The starting design is a 122-residue nanobody that sits against a DUF2853 family protein from Bartonella, using all three CDR loops and part of its framework.

Target sequence: MTNDLADIKLYDPKPDEDAVRRLRRRLALVMRNKDASLVSASDKKELERVEKWTQKALGVNEKNAKSAVSKVAEMMSGDNRKSRVTFYYCVAKQLNVLDKI

Starting design: QVQLVESGGGLVQPGGSLRLSCAASGRVSSGSDFHALAWFRQAPGQGLEAVATILPGTGITYYADSVKGRFTISRDNSKNTLYLQMNSLRAEDTAVYYCAAARRGSSRISYWGQGTLVTVSS

In silico complex, binder last:
Amino acid sequence: MTNDLADIKLYDPKPDEDAVRRLRRRLALVMRNKDASLVSASDKKELERVEKWTQKALGVNEKNAKSAVSKVAEMMSGDNRKSRVTFYYCVAKQLNVLDKI
Amino acid sequence: QVQLVESGGGLVQPGGSLRLSCAASGRVSSGSDFHALAWFRQAPGQGLEAVATILPGTGITYYADSVKGRFTISRDNSKNTLYLQMNSLRAEDTAVYYCAAARRGSSRISYWGQGTLVTVSS
Repeated sequence: MTNDLADIKLYDPKPDEDAVRRLRRRLALVMRNKDASLVSASDKKELERVEKWTQKALGVNEKNAKSAVSKVAEMMSGDNRKSRVTFYYCVAKQLNVLDKI
Repeated sequence: QVQLVESGGGLVQPGGSLRLSCAASGRVSSGSDFHALAWFRQAPGQGLEAVATILPGTGITYYADSVKGRFTISRDNSKNTLYLQMNSLRAEDTAVYYCAAARRGSSRISYWGQGTLVTVSS
């Protein structure tokens, strides 16, 4: 485990460490091909990408995905560099679908 | 540079209460410089445990199950001070308590305090 878990613990004090590990694997290709490890919550195209991933990978409808992404973006507010793993983890937790990662 | 300094630790009997404070000093223009403030603790021989978090922008709080109903995180924005009210203390709450802060615009904890020892023993 790394200090990255401490960052997630800001939002989930006892995180599902297996889900974090699975999420890192799922996001590995995305992080290599484009935005390194970071998400800009002020970038509408980036938020739409998270919404689409959430719908497709986790099996939730568009309305719920959009609502959860919006809530997490507000929660982690700021227009700068957020950990992609932390952001995606928080969206899945908001939707109660960590088990589907 | 921001410095976090904890205070209020000490020895207390089981069932007692303590209030920890964490003062932020240095280049802190307002309470809006942080998007997350938190307390962590580390007991002897154990890993670092998240205790409580407050998100200043929304007021949302998170608590570890082990402290829910007994501990309350709060802050005074005008004084750049974070608090942890600890009630109904138990021996297993014995630990060094650290405050932590994430700057606005970062997903990473940027600052850690030096820690304050809380010992719960009869």

The structures, and every verdict on whether a substitution strengthens, weakens or maintains binding, are computed rather than measured. Residues are numbered sequentially along each chain, not by an antibody scheme.

The binder gathers around a target helix bearing Ala6, Asp7, Lys9, Leu10 and Tyr11. It also reaches the target's Pro13, Met75 and Met76. Each round alters the parent sequence, meaning the best design so far.

## Round 1: Gly105 and Arg108

Q: In CDR3, Gly105 grazes target Gly78, Asn80 and Arg81, while Arg108 forms salt bridges with target Asp4 and Asp7. What happens with aspartate in place of Gly105 and glutamate in place of Arg108?

A: The variant scores below the parent and cannot be placed reliably on the target. Added negative charge near the target's aspartates may be unfavorable, though neither substitution is tested alone.

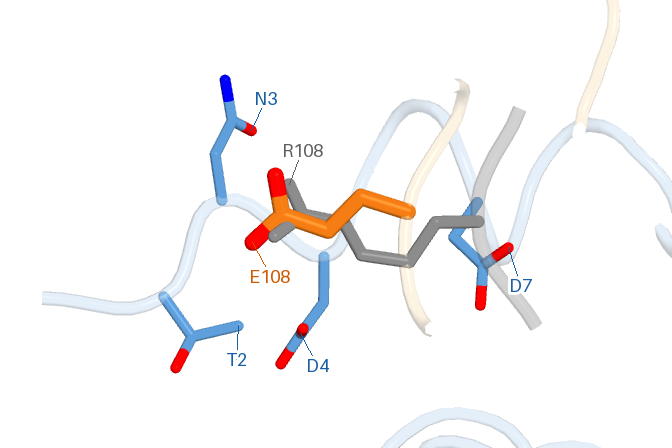
Glutamate in place of Arg108 near target Asp4 and Asp7, with the old side chain gray, the new one orange and target residues blue. Only one of the repeated predictions is pictured each time, with dashes for its possible hydrogen bonds; some don't hold up in repeat predictions, and the text doesn't count them.

## Round 2: Ile109

Q: Ile109 in CDR3 rests against target Ala6 and Leu10, and its backbone hydrogen-bonds to target Asp7. How does valine in place of Ile109 fare?

A: It ranks worse, with no dependable bound structure. Valine is one carbon smaller and may fill this hydrophobic spot less well.

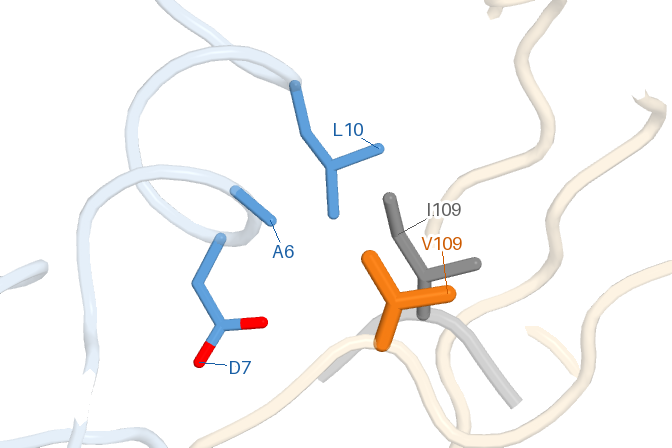
Valine in place of Ile109, beside target Ala6, Asp7 and Leu10.

## Round 3: His35 and Leu55

Q: His35 in CDR1 hydrogen-bonds to target Tyr11 and touches Met76, while Leu55 in CDR2 lies against target Tyr11 and Met75. What about leucine in place of His35 and tyrosine in place of Leu55?

A: The pair is predicted to be damaging, and its placement is uncertain. Leucine cannot make histidine's hydrogen bond, and tyrosine might crowd the site.

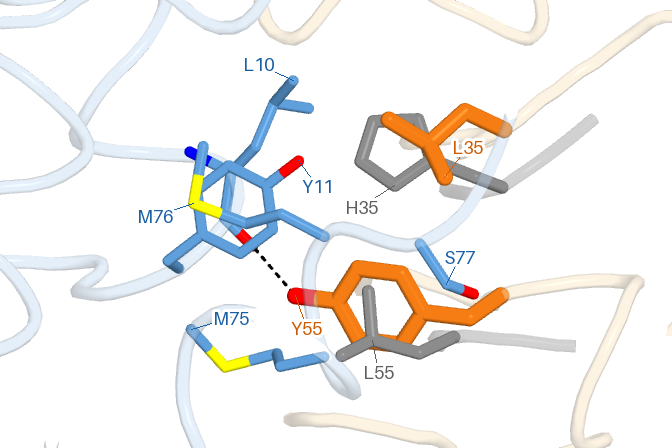
Leucine in place of His35 and tyrosine in place of Leu55, near target Tyr11, Met75 and Met76.

## Round 4: Ile109

Q: What does tyrosine in place of Ile109 do, where isoleucine meets target Ala6 and Leu10?

A: It is predicted to diminish binding, and no clear binding mode emerges. Taken with valine, this suggests a site suited to an aliphatic side chain of about isoleucine's size.

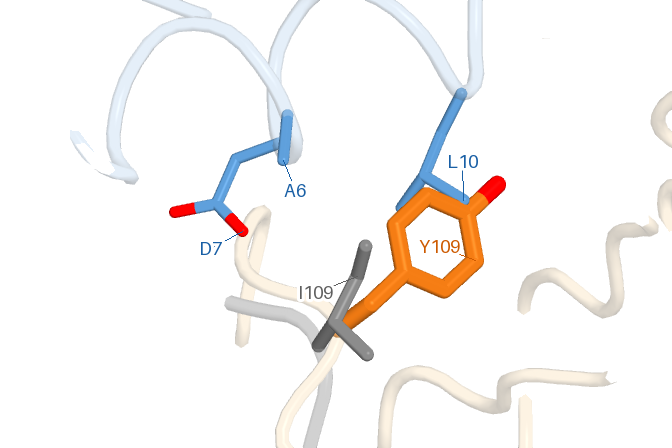
Tyrosine in place of Ile109, overlaid on the parent's pose near target Ala6, Asp7 and Leu10.

## Round 5: Thr53 and Ala102

Q: Thr53 in CDR2 presses against target Leu10 and hydrogen-bonds to its backbone. Ala102 in CDR3 just reaches the same leucine. What follows from glycine in place of Thr53 and isoleucine in place of Ala102?

A: By the model, this design is less likely to bind, and its contacts are unresolved. The cause could be the missing threonine side chain, the extra bulk at 102, or both.

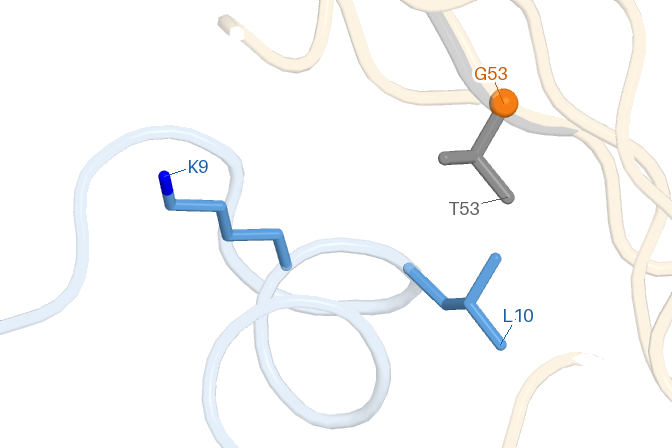
Glycine in place of Thr53, overlaid on the parent's pose near target Lys9 and Leu10.

## Round 6: Leu55 and Arg108

Q: Binder Leu55 contacts target Tyr11 and Met75, and binder Arg108 pairs with target Asp4 and Asp7. How do asparagine in place of Leu55 and serine in place of Arg108 perform?

A: Together they rank worse and yield no trustworthy complex. A hydrophobic side chain and a positive charge disappear at once, and either loss might matter.

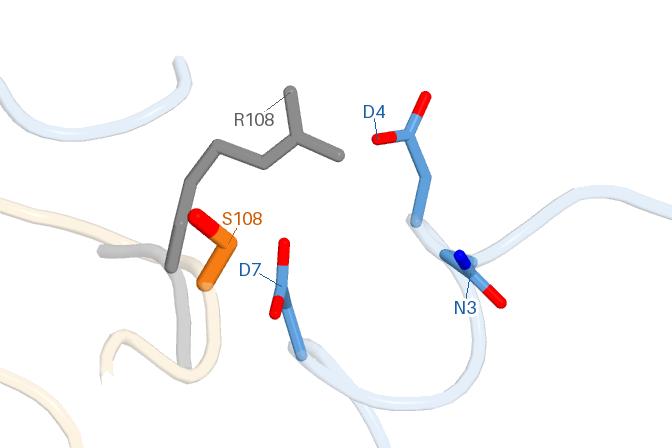
Serine in place of Arg108, overlaid on the parent's pose near target Asn3, Asp4 and Asp7.

## Round 7: Ser106

Q: Ser106 in CDR3 only brushes target Arg81. What is the effect of glycine in place of Ser106?

A: The substitution is predicted to be damaging, leaving the binder's position unclear. So faint a contact does not explain this, though glycine may loosen the loop.

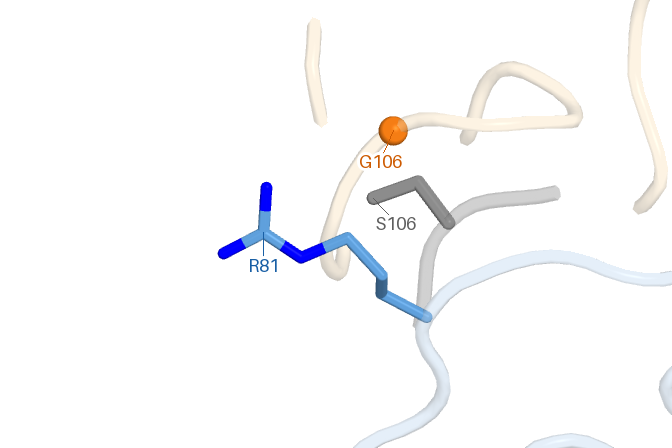
Glycine in place of Ser106, overlaid on the parent's pose near target Arg81.

## Round 8: Leu55 and Arg108

Q: What happens with arginine in place of Leu55, which touches target Tyr11 and Met75, and serine in place of Arg108, the partner of target Asp4 and Asp7?

A: The design scores below the parent, without a reliable pose. Net charge is unchanged, so the location of the charge, or the loss of leucine, probably matters.

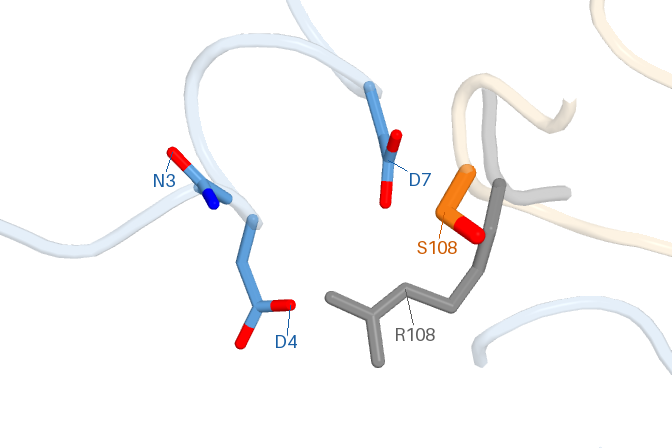
Serine in place of Arg108, superimposed on the parent's pose beside target Asn3, Asp4 and Asp7.

## Round 9: Val28 and Gly105

Q: Val28 in CDR1 has no lasting target contact, and binder Gly105 skims target Gly78, Asn80 and Arg81. What about threonine in place of each?

A: This design ranks better and replaces the starting design as the parent sequence. Thr28 still has no steady contact, and Thr105 only grazes target Arg81. Elsewhere, binder His35 and Arg104 gain contact with target Gly78, and Arg104 forms a backbone-to-backbone hydrogen bond with target Asn80. The benefit may come through loop shape, but neither threonine can be credited alone.

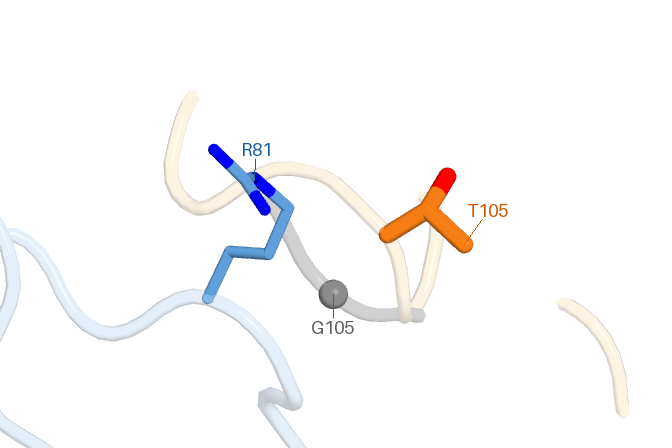
Threonine in place of Gly105 near target Arg81, with the old binder overlaid on the new pose.

## Round 10: His35

Q: Binder His35 now lies against target Gly78 and Asp79. How does arginine in place of His35 fare?

A: It is predicted to boost binding and is carried forward. Arg35 forms salt bridges with target Asp7 and Asp79 and hydrogen-bonds to Tyr11. A long, positive side chain seems well suited to linking these acids, one in the helix and one in a loop. Binder Arg108 shifts its packing from target Asp7 to Asn3, binder Leu55 loses contact with target Met75, and binder Ile109 loses its backbone hydrogen bond to Asp7.

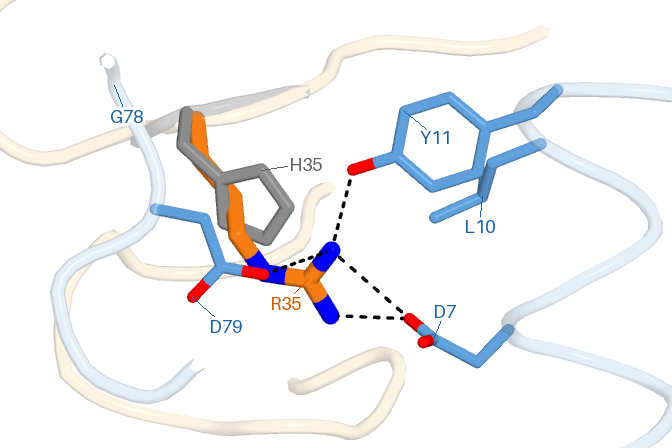
Arginine in place of His35, among target Asp7, Tyr11, Gly78 and Asp79.

## Round 11: Arg35 and Arg104

Q: Binder Arg35 engages target Asp7, Asp79 and Tyr11, while binder Arg104 hydrogen-bonds to the target backbone at Gly78 and Asn80. What follows from tyrosine in place of Arg35 and serine in place of Arg104?

A: The variant scores far below the parent, and no convincing complex forms in the model. Losing the salt bridges is a plausible cause, but the change at 104 may contribute.

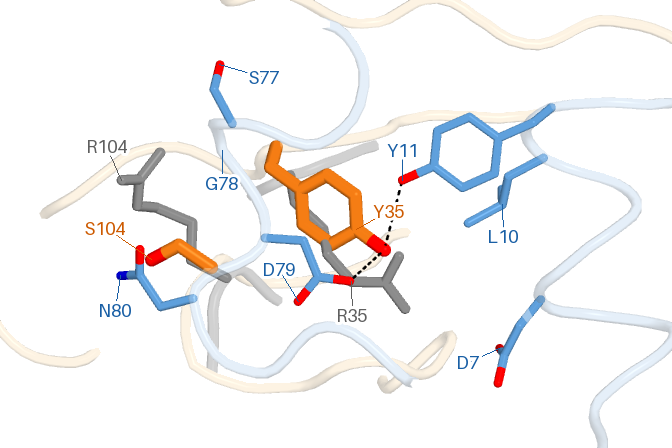
Tyrosine in place of Arg35 and serine in place of Arg104, near target Asp7, Tyr11, Gly78, Asp79 and Asn80.

## Round 12: Ala38

Q: Binder Ala38 makes glancing contact with target Leu10. What does tyrosine in place of Ala38 do?

A: The design is far less likely to bind, by the model, and has no settled pose. A large ring probably intrudes on the space that Leu10 occupies.

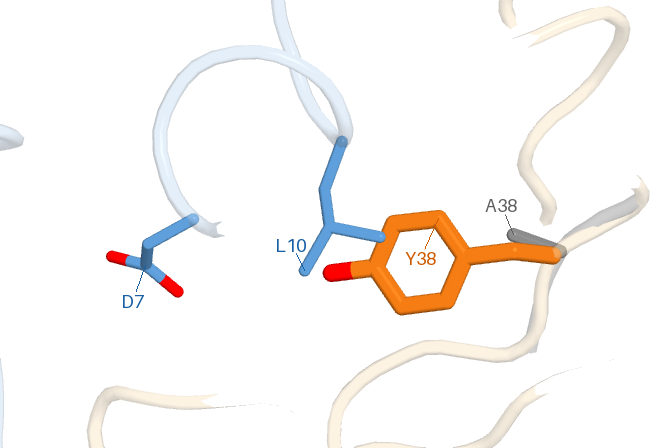
Tyrosine in place of Ala38, overlaid on the parent's pose near target Asp7 and Leu10.

## Round 13: Tyr62

Q: Tyr62 in CDR2 currently leans on target Tyr11 and Met75. What about isoleucine in place of Tyr62?

A: The substitution is predicted to be advantageous and joins the parent sequence. Ile62 contacts target Tyr11 and Pro13, and binder Ala64 now reaches Pro13 too. The smaller hydrophobic side chain may let this surface settle closer to the proline.

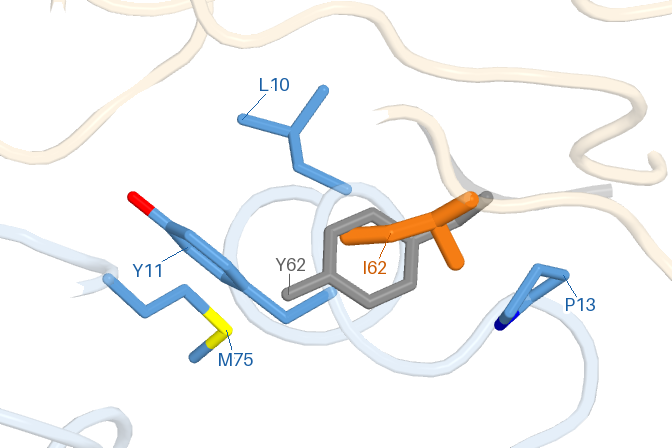
Isoleucine in place of Tyr62, beside target Tyr11, Pro13 and Met75.

## Round 14: Arg35

Q: Binder Arg35 bridges target Asp7 and Asp79 and hydrogen-bonds to Tyr11. How does phenylalanine in place of Arg35 compare?

A: It ranks worse. The ring touches target Leu10, Gly78 and Asp79, and binder Arg108 moves from target Asn3 back to Asp7. Packing apparently cannot make up for the lost salt bridges.

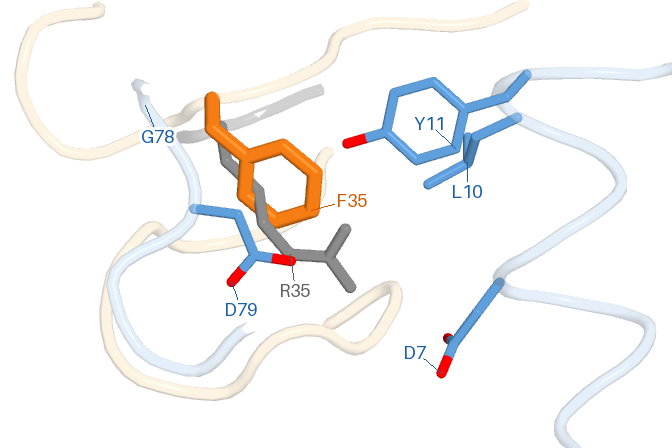
Phenylalanine in place of Arg35, among target Asp7, Leu10, Gly78 and Asp79.

## Round 15: Arg35

Q: With arginine still engaging target Asp7, Asp79 and Tyr11 in the parent, what happens with lysine in place of Arg35?

A: Lysine is predicted to be tolerated, ranking about level, and the parent keeps arginine. Lys35 retains the salt bridges without the Tyr11 hydrogen bond, suggesting that charge is the main requirement.

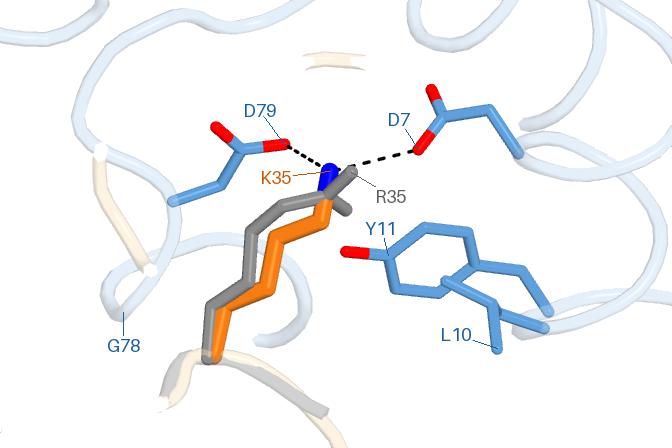
Lysine in place of Arg35, near target Asp7, Tyr11 and Asp79.

## Round 16: Thr58 and Ile109

Q: Thr58 in CDR2 lightly contacts target Glu74, Met75 and Ser77, and binder Ile109 rests on target Ala6 and Leu10. What about serine in place of Thr58 and leucine in place of Ile109?

A: The design scores about the same, so the parent stands. Ser58 touches target Met75 and hydrogen-bonds to its backbone, while Leu109 keeps target Leu10 but loses Ala6. Both substitutions may be neutral, or their effects may cancel.

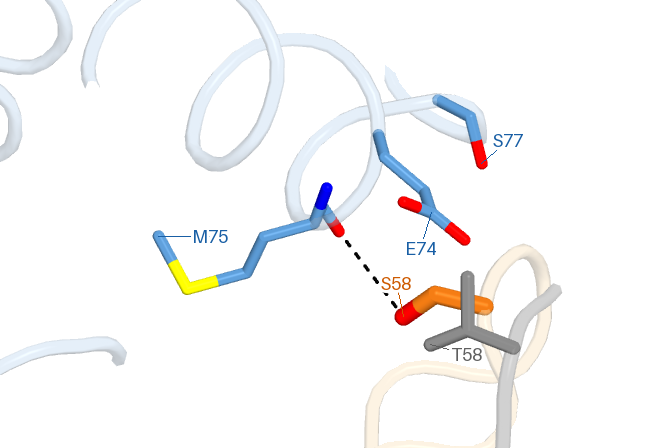
Serine in place of Thr58, beside target Glu74, Met75 and Ser77.

## What the target wants

The best design comes from round 13 and ranks far better than the start, with a confidently predicted interface. It carries threonine in place of both Val28 and Gly105, arginine in place of His35, and isoleucine in place of Tyr62.

Final design: QVQLVESGGGLVQPGGSLRLSCAASGRTSSGSDFRALAWFRQAPGQGLEAVATILPGTGITIYADSVKGRFTISRDNSKNTLYLQMNSLRAEDTAVYYCAAARRTSSRISYWGQGTLVTVSS

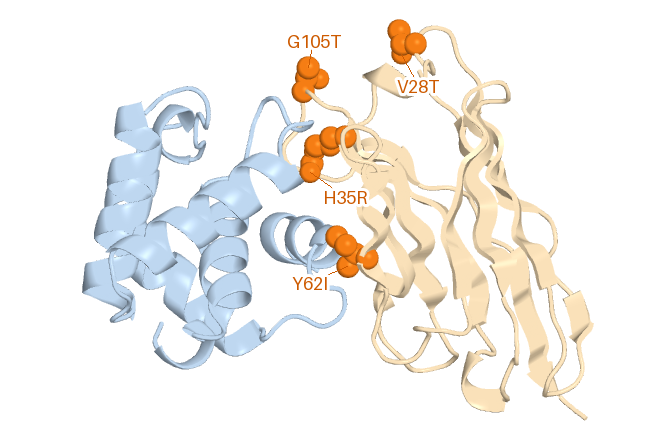
The final complex, with the target pale blue, the binder pale orange and side chains that differ from the start as orange spheres.

The predictions favor a long, positive side chain at binder position 35, arginine or lysine, between target Asp7 and Asp79. They also favor a close, largely hydrophobic fit around the target helix. Binder Ala36, Phe40, Thr53 and Ile109 surround target Leu10, with Thr53 adding a hydrogen bond, while binder Leu55, Ile60, Ile62 and Ala64 cover target Tyr11, Pro13 and Met75. Medium aliphatic side chains suit positions 62 and 109. Binder Arg104 holds the target loop at Gly78 and Asn80, contacts that appear with the paired threonines.

The predictions disfavor phenylalanine at binder position 35, a bulky ring at 38, glycine at 106, and valine or tyrosine at 109. Replacing Thr53, Leu55, Arg104 or Arg108, or making CDR3 more acidic, also looks risky, though that evidence comes only from combined substitutions.